# Side-chain swaps in an antibody Fv modelled against a NifU C-terminal domain protein

The starting design is an antibody Fv whose loops lie across helices and adjoining loops of a bacterial NIF system FeS cluster assembly NifU C-terminal domain-containing protein. All structures and outcomes here are predicted rather than measured, and real binding may differ.

Target: MIEKIEKALKEIRPSLQADGGDVEFVSVENGIVKVRLTGACGGCPMSQMTLKQGIEKFVKKAVPEILSVEAV

Starting design: VH: EVQLVQSGAEVKKPGASVKVSCKASGYTFTSHGIHWVRQAPGQGLEWMGRIFPGTGNTNYAQKFQGRVTMTRDTSISTAYMELSRLRSDDTAVYYCARDPLDYWGQGTLVTVSS VL: QSVLTQPPSVSEAPRQRVTISCSGSSSNLESLFVHWYQQLPGKAPKLLIYYDDIRPAGVSDRFSGSKSGTSASLAISGLQSEDEADYYCAASDPFFKSLVFGGGTKLTVL

Structure prediction before any mutation:
């Protein structure tokens, strides 16, 4: 499961990096994937919520077993 | 509350340029992309491009590549769209909207006529 | 560029359910996310559904979205006269770096 999650995140990193951001895997427990958003506006709540939903939909498509993706 | 307020209507001649402004308030301006979408009279929505204000990076629809320039001024939370070499079929209402196009400006009518 | 095809118009009686379809070319929609916008006459568009099936806060649960293969649908239940509007599907990458609109569908409530 972790390997599939990291592979999915690796696939989306270039798109985030083009806008000056990035995503790092932190952990997965009980189907909840924790990630860290970094870069140009990594601390902005509205940006994080939209990015969370995009990341979550992409990762769930690759790893249907997860429940959610949360930013830390 | 989130608001996007656009500059007023413009009348232009063919061959001129127009620059429409979009002032954002109620959220952190650098945290969301700003999209520009136009709608010719009686027609559908047409995406022109977007700018990410945090970095100034842009992505343009291929149809407008070479004629459109999107910029921003983060000190006044304002995005701009400039369209050059105007022709009559550029007559439209021009909208700005932020990611994920959940809030839209009121629209700016640009009329191109000789 | 990608083309999204919508029926030009649909109609249905009050209190009934209607669906509006959105079709991409052969492989477009499988790798993209679909969003739906309502445009009342003379108004800016309003987001109804994003990322295929997510309803933002403040949007009635009478609206729902789905996507399967190369096709997406907006469903509107309990039709009301104020639902008469133009409806646009749109498709984007996950991070809204590019986007394309469908041609729009005019909904009439008879």
């Amino acid at each position: 499961m972790i390997e599939k999650i990291e592979k999915a995140l690796k696939e989306i990193r270039p798109s985030l990096q083009a806008d000056g951001g990035d995503v790092e895997f932190v952990s997965v427990e009980n189907g909840i994937v924790k990630v860290r958003l970094t870069g140009a506006c990594g601390g902005c709540p509205m940006s994080q919520m939209t990015l969370k939903q995009g990341i979550e939909k992409f990762v769930k498509k690759a790893v249907p077993e997860i429940l959610s993706v949360e930013a830390v | 509350e989130v608001q996007l307020v656009q500059s007023g209507a413009e009348v232009k001649k063919p061959g001129a340029s127009v620059k429409v402004s979009c002032k954002a308030s109620g959220y952190t301006f650098t945290s969301h992309g700003i999209h520009w979408v136009r709608q010719a009279p009686g027609q559908g929505l047409e995406w022109m491009g977007r700018i990410f204000p945090g970095t100034g990076n842009t992505n343009y629809a291929q149809k407008f590549q070479g004629r459109v320039t999107m910029t921003r001024d983060t000190s006044i939370s304002t995005a701009y769209m400039e369209l050059s070499r105007l022709r009559s079929d550029d007559t439209a209402v021009y909208y700005c909207a932020r990611d994920p196009l959940d809030y839209w400006g009121q629209g700016t009518l640009v009329t191109v006529s000789s | 560029q990608s083309v999204l095809t919508q029926p030009p118009s649909v109609s249905e009686a009050p209190r009934q359910r209607v669906t509006i379809s959105c079709s991409g070319s052969s492989s477009n929609l499988e790798s993209l996310f679909v969003h739906w916008y309502q445009q009342l006459p003379g108004k800016a568009p309003k987001l109804l559904i994003y990322y295929d099936d997510i309803r933002p806060a403040g949007v009635s649960d009478r609206f729902s979205g789905s996507k399967s293969g190369t096709s997406a649908s907006l469903a509107i239940s309990g039709l009301q006269s104020e639902d008469e509007a133009d409806y646009y599907c749109a498709a984007s990458d996950p991070f809204f770096k590019s986007l394309v609109f469908g041609g729009g569908t005019k909904l009439t409530v008879l």

Numbering is sequential along each chain. Light-chain Phe95 sits among target Ile12, Ser15, Leu16, Leu51, Gly54 and Ile55, while light-chain Phe33, Tyr51, Asp53 and Ile54 surround target Lys57. Heavy-chain Arg50 and light-chain Lys97 form salt bridges with target Asp19, and CDR-H1 meets target Cys44, Met46 and Ser47.

## Step 1: light-chain F95I

What F95I is predicted to do to binding is weaken it greatly. In CDR-L3, Phe95 covers a largely hydrophobic patch between target helices; with isoleucine, the Fv cannot be placed reliably. Hydrophobicity alone seems insufficient without the ring's reach and flat shape.

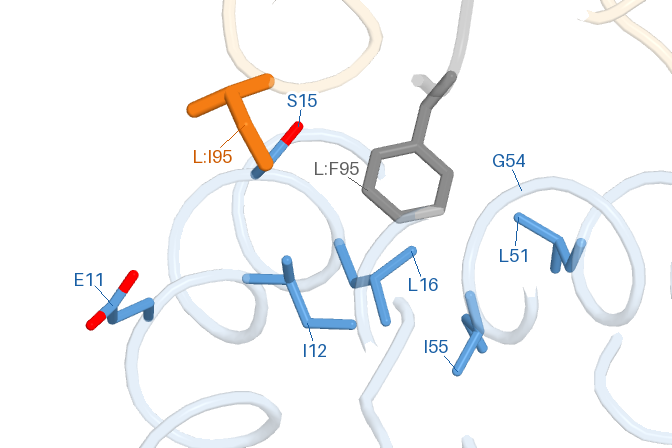
Light-chain F95I overlaid on the earlier pose, with the old side chain gray, the new one orange, and target residues including Ile12, Leu16 and Leu51 blue. Each close-up shows one of several predicted models, with close polar atoms joined by dashes; the discussion ignores those that don't recur across predictions.

## Step 2: heavy-chain T30S

T30S appears inconsequential for predicted binding. Neither residue at this CDR-H1 position keeps a steady contact with the target, so the lost methyl group probably has little to do.

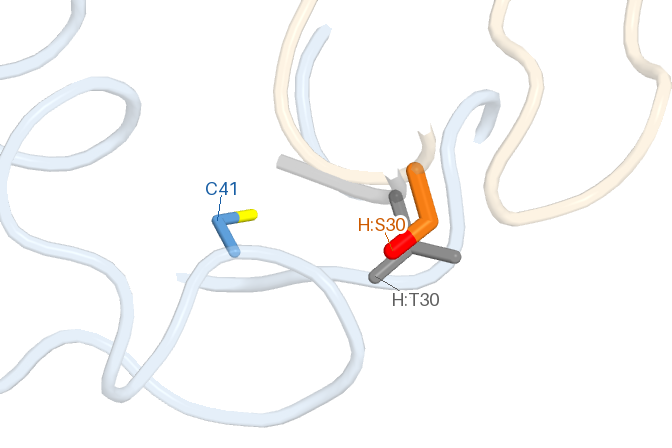
Heavy-chain T30S with target Cys41.

## Step 3: light-chain F95K

For F95K, the computed consequence is that binding worsens sharply. The ring's hydrophobic contacts give way to an uncertain binding mode, plausibly because burying a charge among leucines and isoleucines is costly.

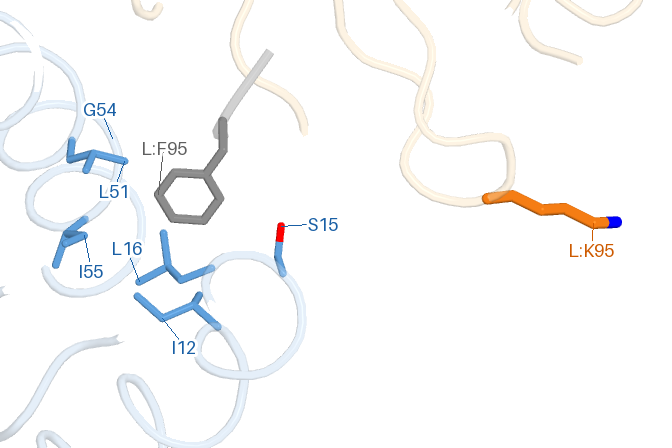
Light-chain F95K overlaid on the earlier pose, with target Ile12, Leu16, Leu51 and Ile55.

## Step 4: heavy-chain S31H and F52Y, light-chain F33Y and I54L

As for these swaps, modelled binding is essentially unaffected. The new tyrosines keep the phenylalanines' partners, target Asp19 and Lys57. Heavy-chain His31 retains target Cys44 but loses Ser47, while light-chain Leu54 and Pro94 pick up target Gln53 and Gly54, respectively. Small effects may cancel, and the starting design remains the running best.

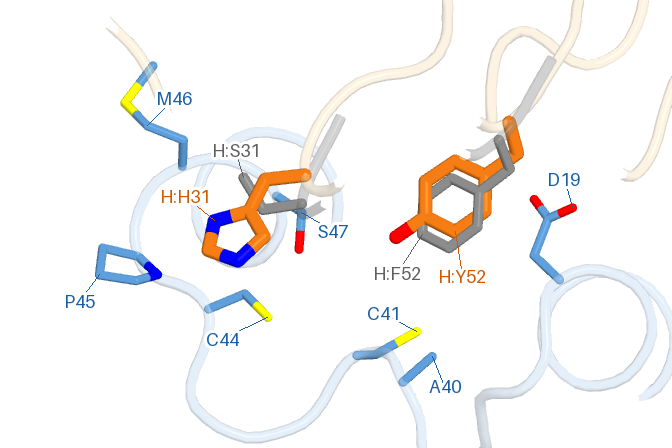
Heavy-chain S31H and F52Y with target Asp19, Cys44 and Ser47.

## Step 5: heavy-chain S31T, R50V and T55V, light-chain F95W

For this variant, we'd expect binding to be far weaker than the running best's. No dependable placement emerges. Valine cannot reproduce the salt bridge from heavy-chain Arg50 to target Asp19, and tryptophan may be too bulky for the hydrophobic patch, but neither effect is isolated.

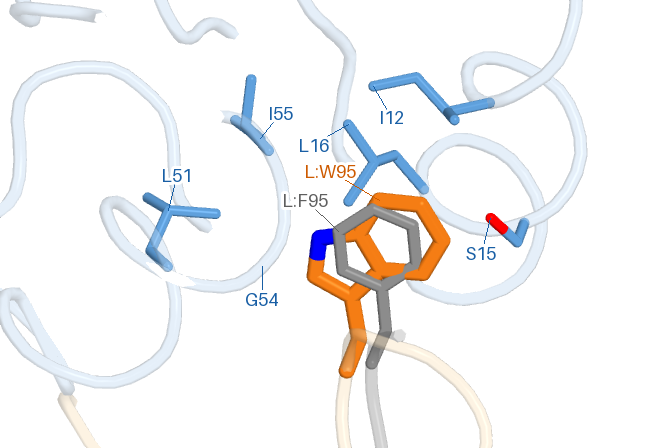
Light-chain F95W with target Ile12, Leu16, Leu51 and Ile55.

## Step 6: light-chain F33L

With F33L installed, the Fv is predicted to be a superior binder, and it becomes the running best. This CDR-L1 position still rests against target Lys57. Light-chain Ile54 and Pro94 gain target Gln53 and Gly54, heavy-chain Asn57 hydrogen-bonds to target Asp19, and light-chain Lys67 no longer lies near the like-charged target Lys61. The smaller side chain may let the interface settle more comfortably.

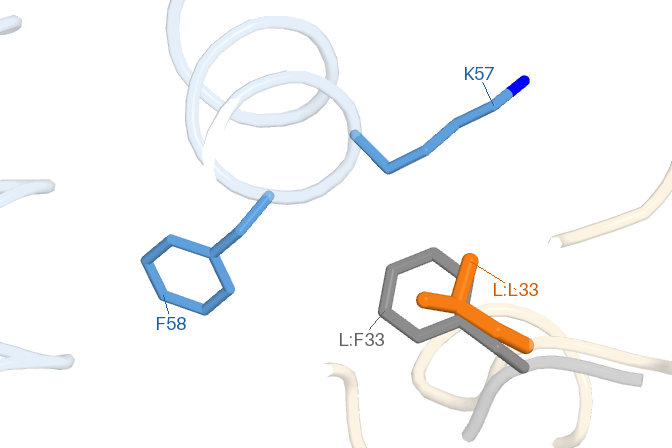
Light-chain F33L with target Lys57 and Phe58.

## Step 7: light-chain K97Q

What K97Q does to computed binding is strengthen it, so it joins F33L in the running best. This CDR-L3 residue keeps its hydrogen bond to the target Ser15 backbone and trades its salt bridge with Asp19 for a hydrogen bond. Since heavy-chain Arg50 already pairs with that carboxylate, a neutral amide may serve at a lower desolvation cost.

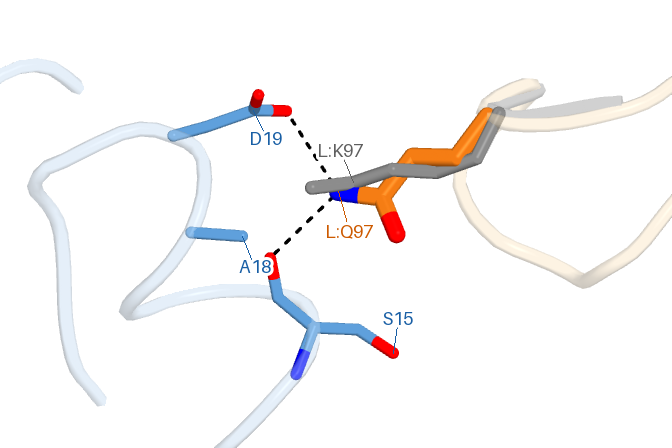
Light-chain K97Q with target Ser15, Ala18 and Asp19.

## Step 8: heavy-chain H32K

H32K appears to matter little for modelled binding and is not kept. His32 in CDR-H1 leans on target Met46, whereas lysine only grazes Met46, Ser47 and Thr50. Heavy-chain Ser31 also loses target Cys44, suggesting that these contacts contribute little.

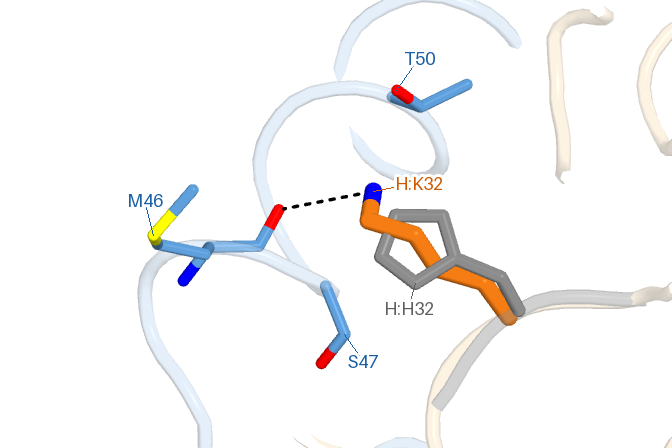
Heavy-chain H32K with target Met46, Ser47 and Thr50.

## Step 9: heavy-chain T55S

The predicted consequence of T55S is that binding holds, leaving the running best unchanged. In CDR-H2, serine stays against target Asp19 and adds a hydrogen bond to its backbone. Heavy-chain Asn57 loses its bond to the target Ala18 backbone, perhaps offsetting the gain.

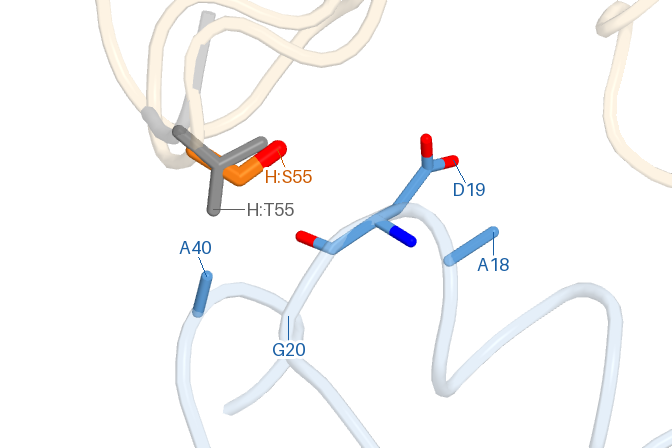
Heavy-chain T55S with target Ala18, Asp19 and Gly20.

## Step 10: heavy-chain N57R, light-chain Y51L, I54L and F95Y

On the matter of this combination, predicted binding suffers badly. Heavy-chain Arg57 lacks asparagine's hydrogen bonds to target Ala18 and Asp19. Both new CDR-L2 leucines lose target Lys57, light-chain Tyr50 loses target Gln53, and light-chain Tyr95 brings a hydroxyl to the hydrophobic patch while losing target Ile55. The damage cannot be assigned to one swap.

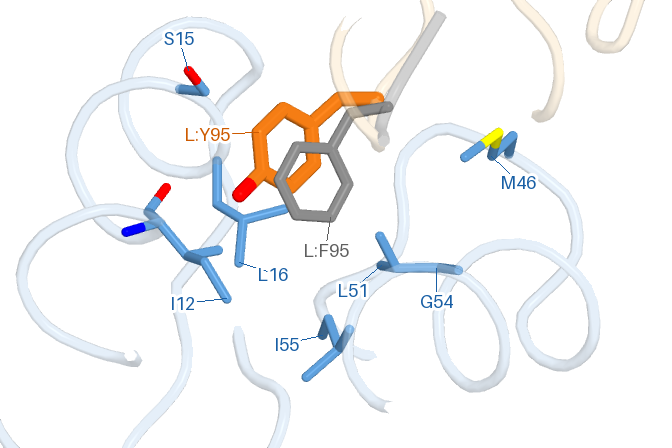
Light-chain F95Y with target Ile12, Leu16, Leu51 and Ile55.

## Step 11: light-chain F95Q

For the F95Q variant, we'd expect much weaker binding than the running best's. Glutamine merely brushes target Glu11 and Ser15, abandoning the ring's hydrophobic partners. A polar amide presumably gains little from that surface.

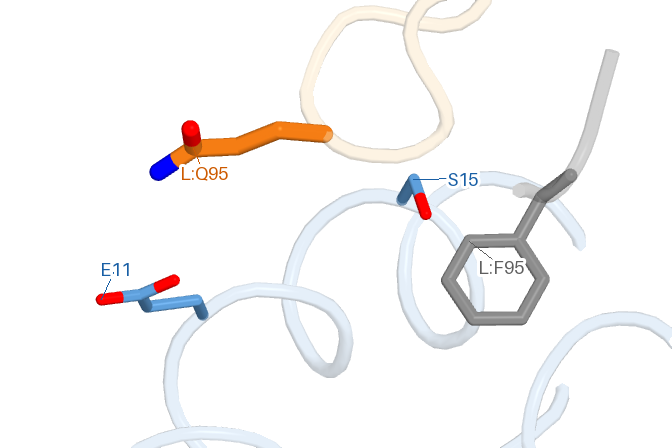
Light-chain F95Q with target Glu11 and Ser15, the old binder overlaid on the new pose.

## Step 12: light-chain Y51F

With Y51F installed, the Fv is modelled as an equivalent binder, and tyrosine stays. Phenylalanine preserves contact with target Gln53, Gly54 and Lys57 and adds Thr50, although a backbone hydrogen bond to Lys57 disappears. The ring seems to matter more than its hydroxyl.

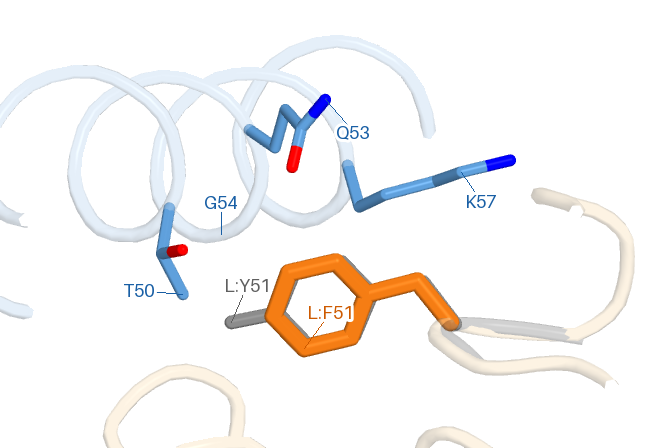
Light-chain Y51F with target Thr50, Gln53, Gly54 and Lys57.

## Step 13: light-chain L33V

What L33V is expected to do to binding is weaken it. Valine still touches target Lys57, but that lysine's salt bridge shifts from light-chain Asp53 to Asp52, and light-chain Tyr50 loses target Gln53. Despite some new contacts, the shorter, β-branched side chain may seat the light chain less well than leucine does.

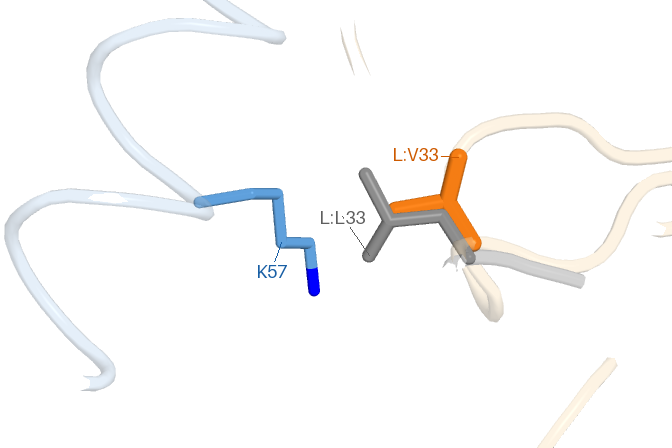
Light-chain L33V with target Lys57.

## Step 14: light-chain F95G

F95G appears detrimental to predicted binding. A backbone hydrogen bond to target Ser15 replaces the ring's contacts, and heavy-chain Asp99 approaches the like-charged target Asp19. The contacts do not clearly explain why the decline is milder than with larger replacements.

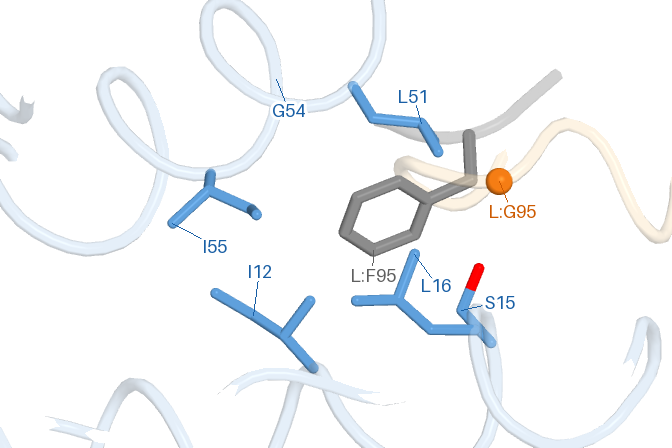
Light-chain F95G with target Ile12, Ser15, Leu16 and Leu51.

## Step 15: light-chain Y50T

The modelled consequence of Y50T is that binding worsens. This framework tyrosine lies against target Gln53 and hydrogen-bonds to it, whereas threonine only skims target Met49, probably for lack of reach. CDR-H1 also loses contact with target Cys44 and Met46.

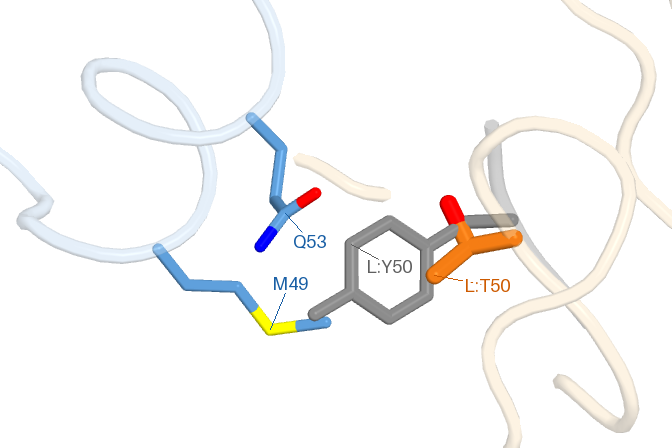
Light-chain Y50T with target Met49 and Gln53.

## Step 16: heavy-chain F52H, T55R and N57H, light-chain S98N

With regard to these swaps, computed binding improves, and all enter the running best. Heavy-chain Arg55 keeps target Asp19, reaches Gly20 and hydrogen-bonds to the Gln17 backbone, near a helix end where exposed carbonyls may welcome a positive charge. Heavy-chain His52 stays against target Asp19, and heavy-chain His57 touches target Ala18 without asparagine's hydrogen bonds. Light-chain position 98 makes no steady contact before or after. Arginine is a plausible contributor, but no variant isolates it.

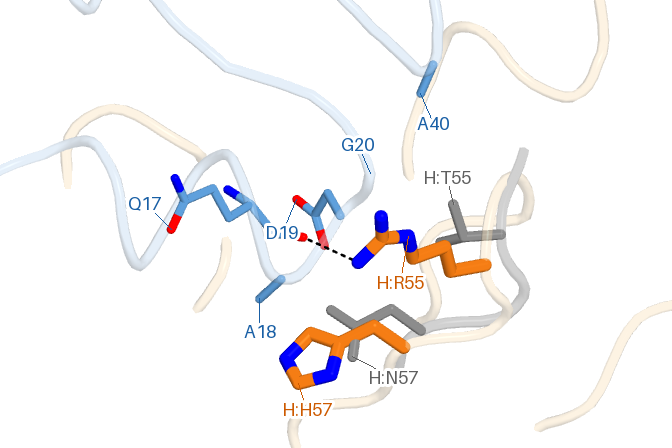
Heavy-chain T55R and N57H with target Gln17, Ala18, Asp19 and Gly20.

## Step 17: heavy-chain R50K, light-chain L33M, D53Y and F95S

For this variant, we'd expect binding to be far weaker than the running best's. The Fv has no trustworthy placement. Serine removes the ring from the hydrophobic patch, tyrosine cannot form aspartate's salt bridge with target Lys57, and the other swaps alter partners of target Asp19 and Lys57. Earlier steps make F95S a likely, though unproven, cause.

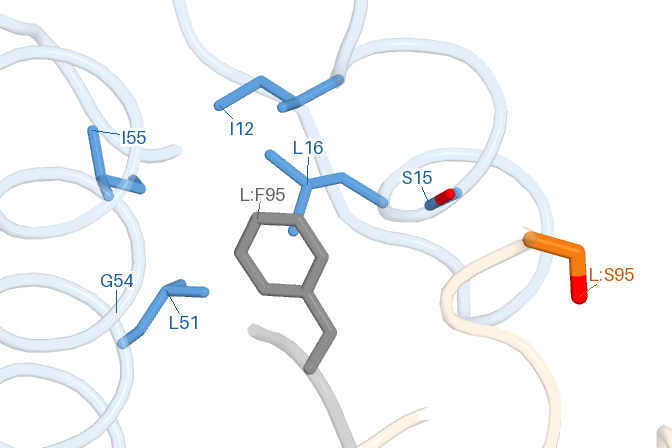
Light-chain F95S overlaid on the earlier pose, with target Ile12, Leu16, Leu51 and Ile55.

## The resulting design

The overall best comes from step 16 and is predicted to bind far better than the start. It carries heavy-chain F52H, T55R and N57H with light-chain F33L, K97Q and S98N.

Final design: VH: EVQLVQSGAEVKKPGASVKVSCKASGYTFTSHGIHWVRQAPGQGLEWMGRIHPGRGHTNYAQKFQGRVTMTRDTSISTAYMELSRLRSDDTAVYYCARDPLDYWGQGTLVTVSS VL: QSVLTQPPSVSEAPRQRVTISCSGSSSNLESLLVHWYQQLPGKAPKLLIYYDDIRPAGVSDRFSGSKSGTSASLAISGLQSEDEADYYCAASDPFFQNLVFGGGTKLTVL

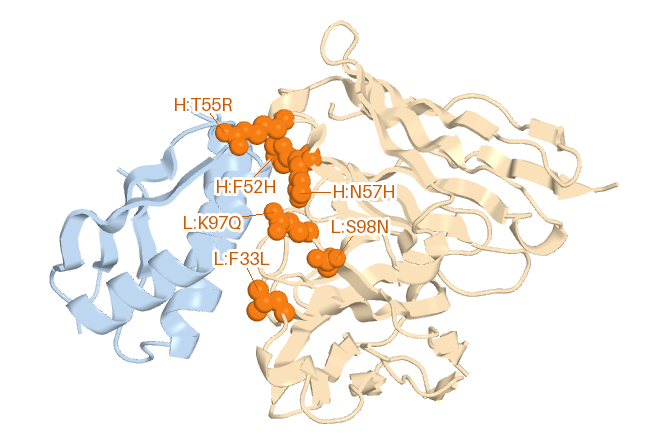
The whole final complex, with the target pale blue, the binder pale orange and side chains that differ from the start as orange spheres.

Above all, the predictions favor phenylalanine at light-chain 95, against target Ile12, Leu16, Leu51 and Ile55. Along the target helix bearing Gln53 and Lys57, they favor light-chain Leu33 and Tyr50 and accept either tyrosine or phenylalanine at light-chain 51. Around target Asp19, they favor neutral light-chain Gln97 and, as a group tested with light-chain Asn98, heavy-chain His52, Arg55 and His57. The salt bridges from heavy-chain Arg50 and light-chain Asp53 persist, although neither residue is swapped alone.

CDR-H1 appears comparatively tolerant. The changes the predictions discourage are shortening light-chain Leu33 to valine or Tyr50 to threonine, and replacing light-chain Phe95 with isoleucine, lysine, glutamine or glycine. Tryptophan, tyrosine and serine also fare poorly there, though they are tried only alongside other swaps.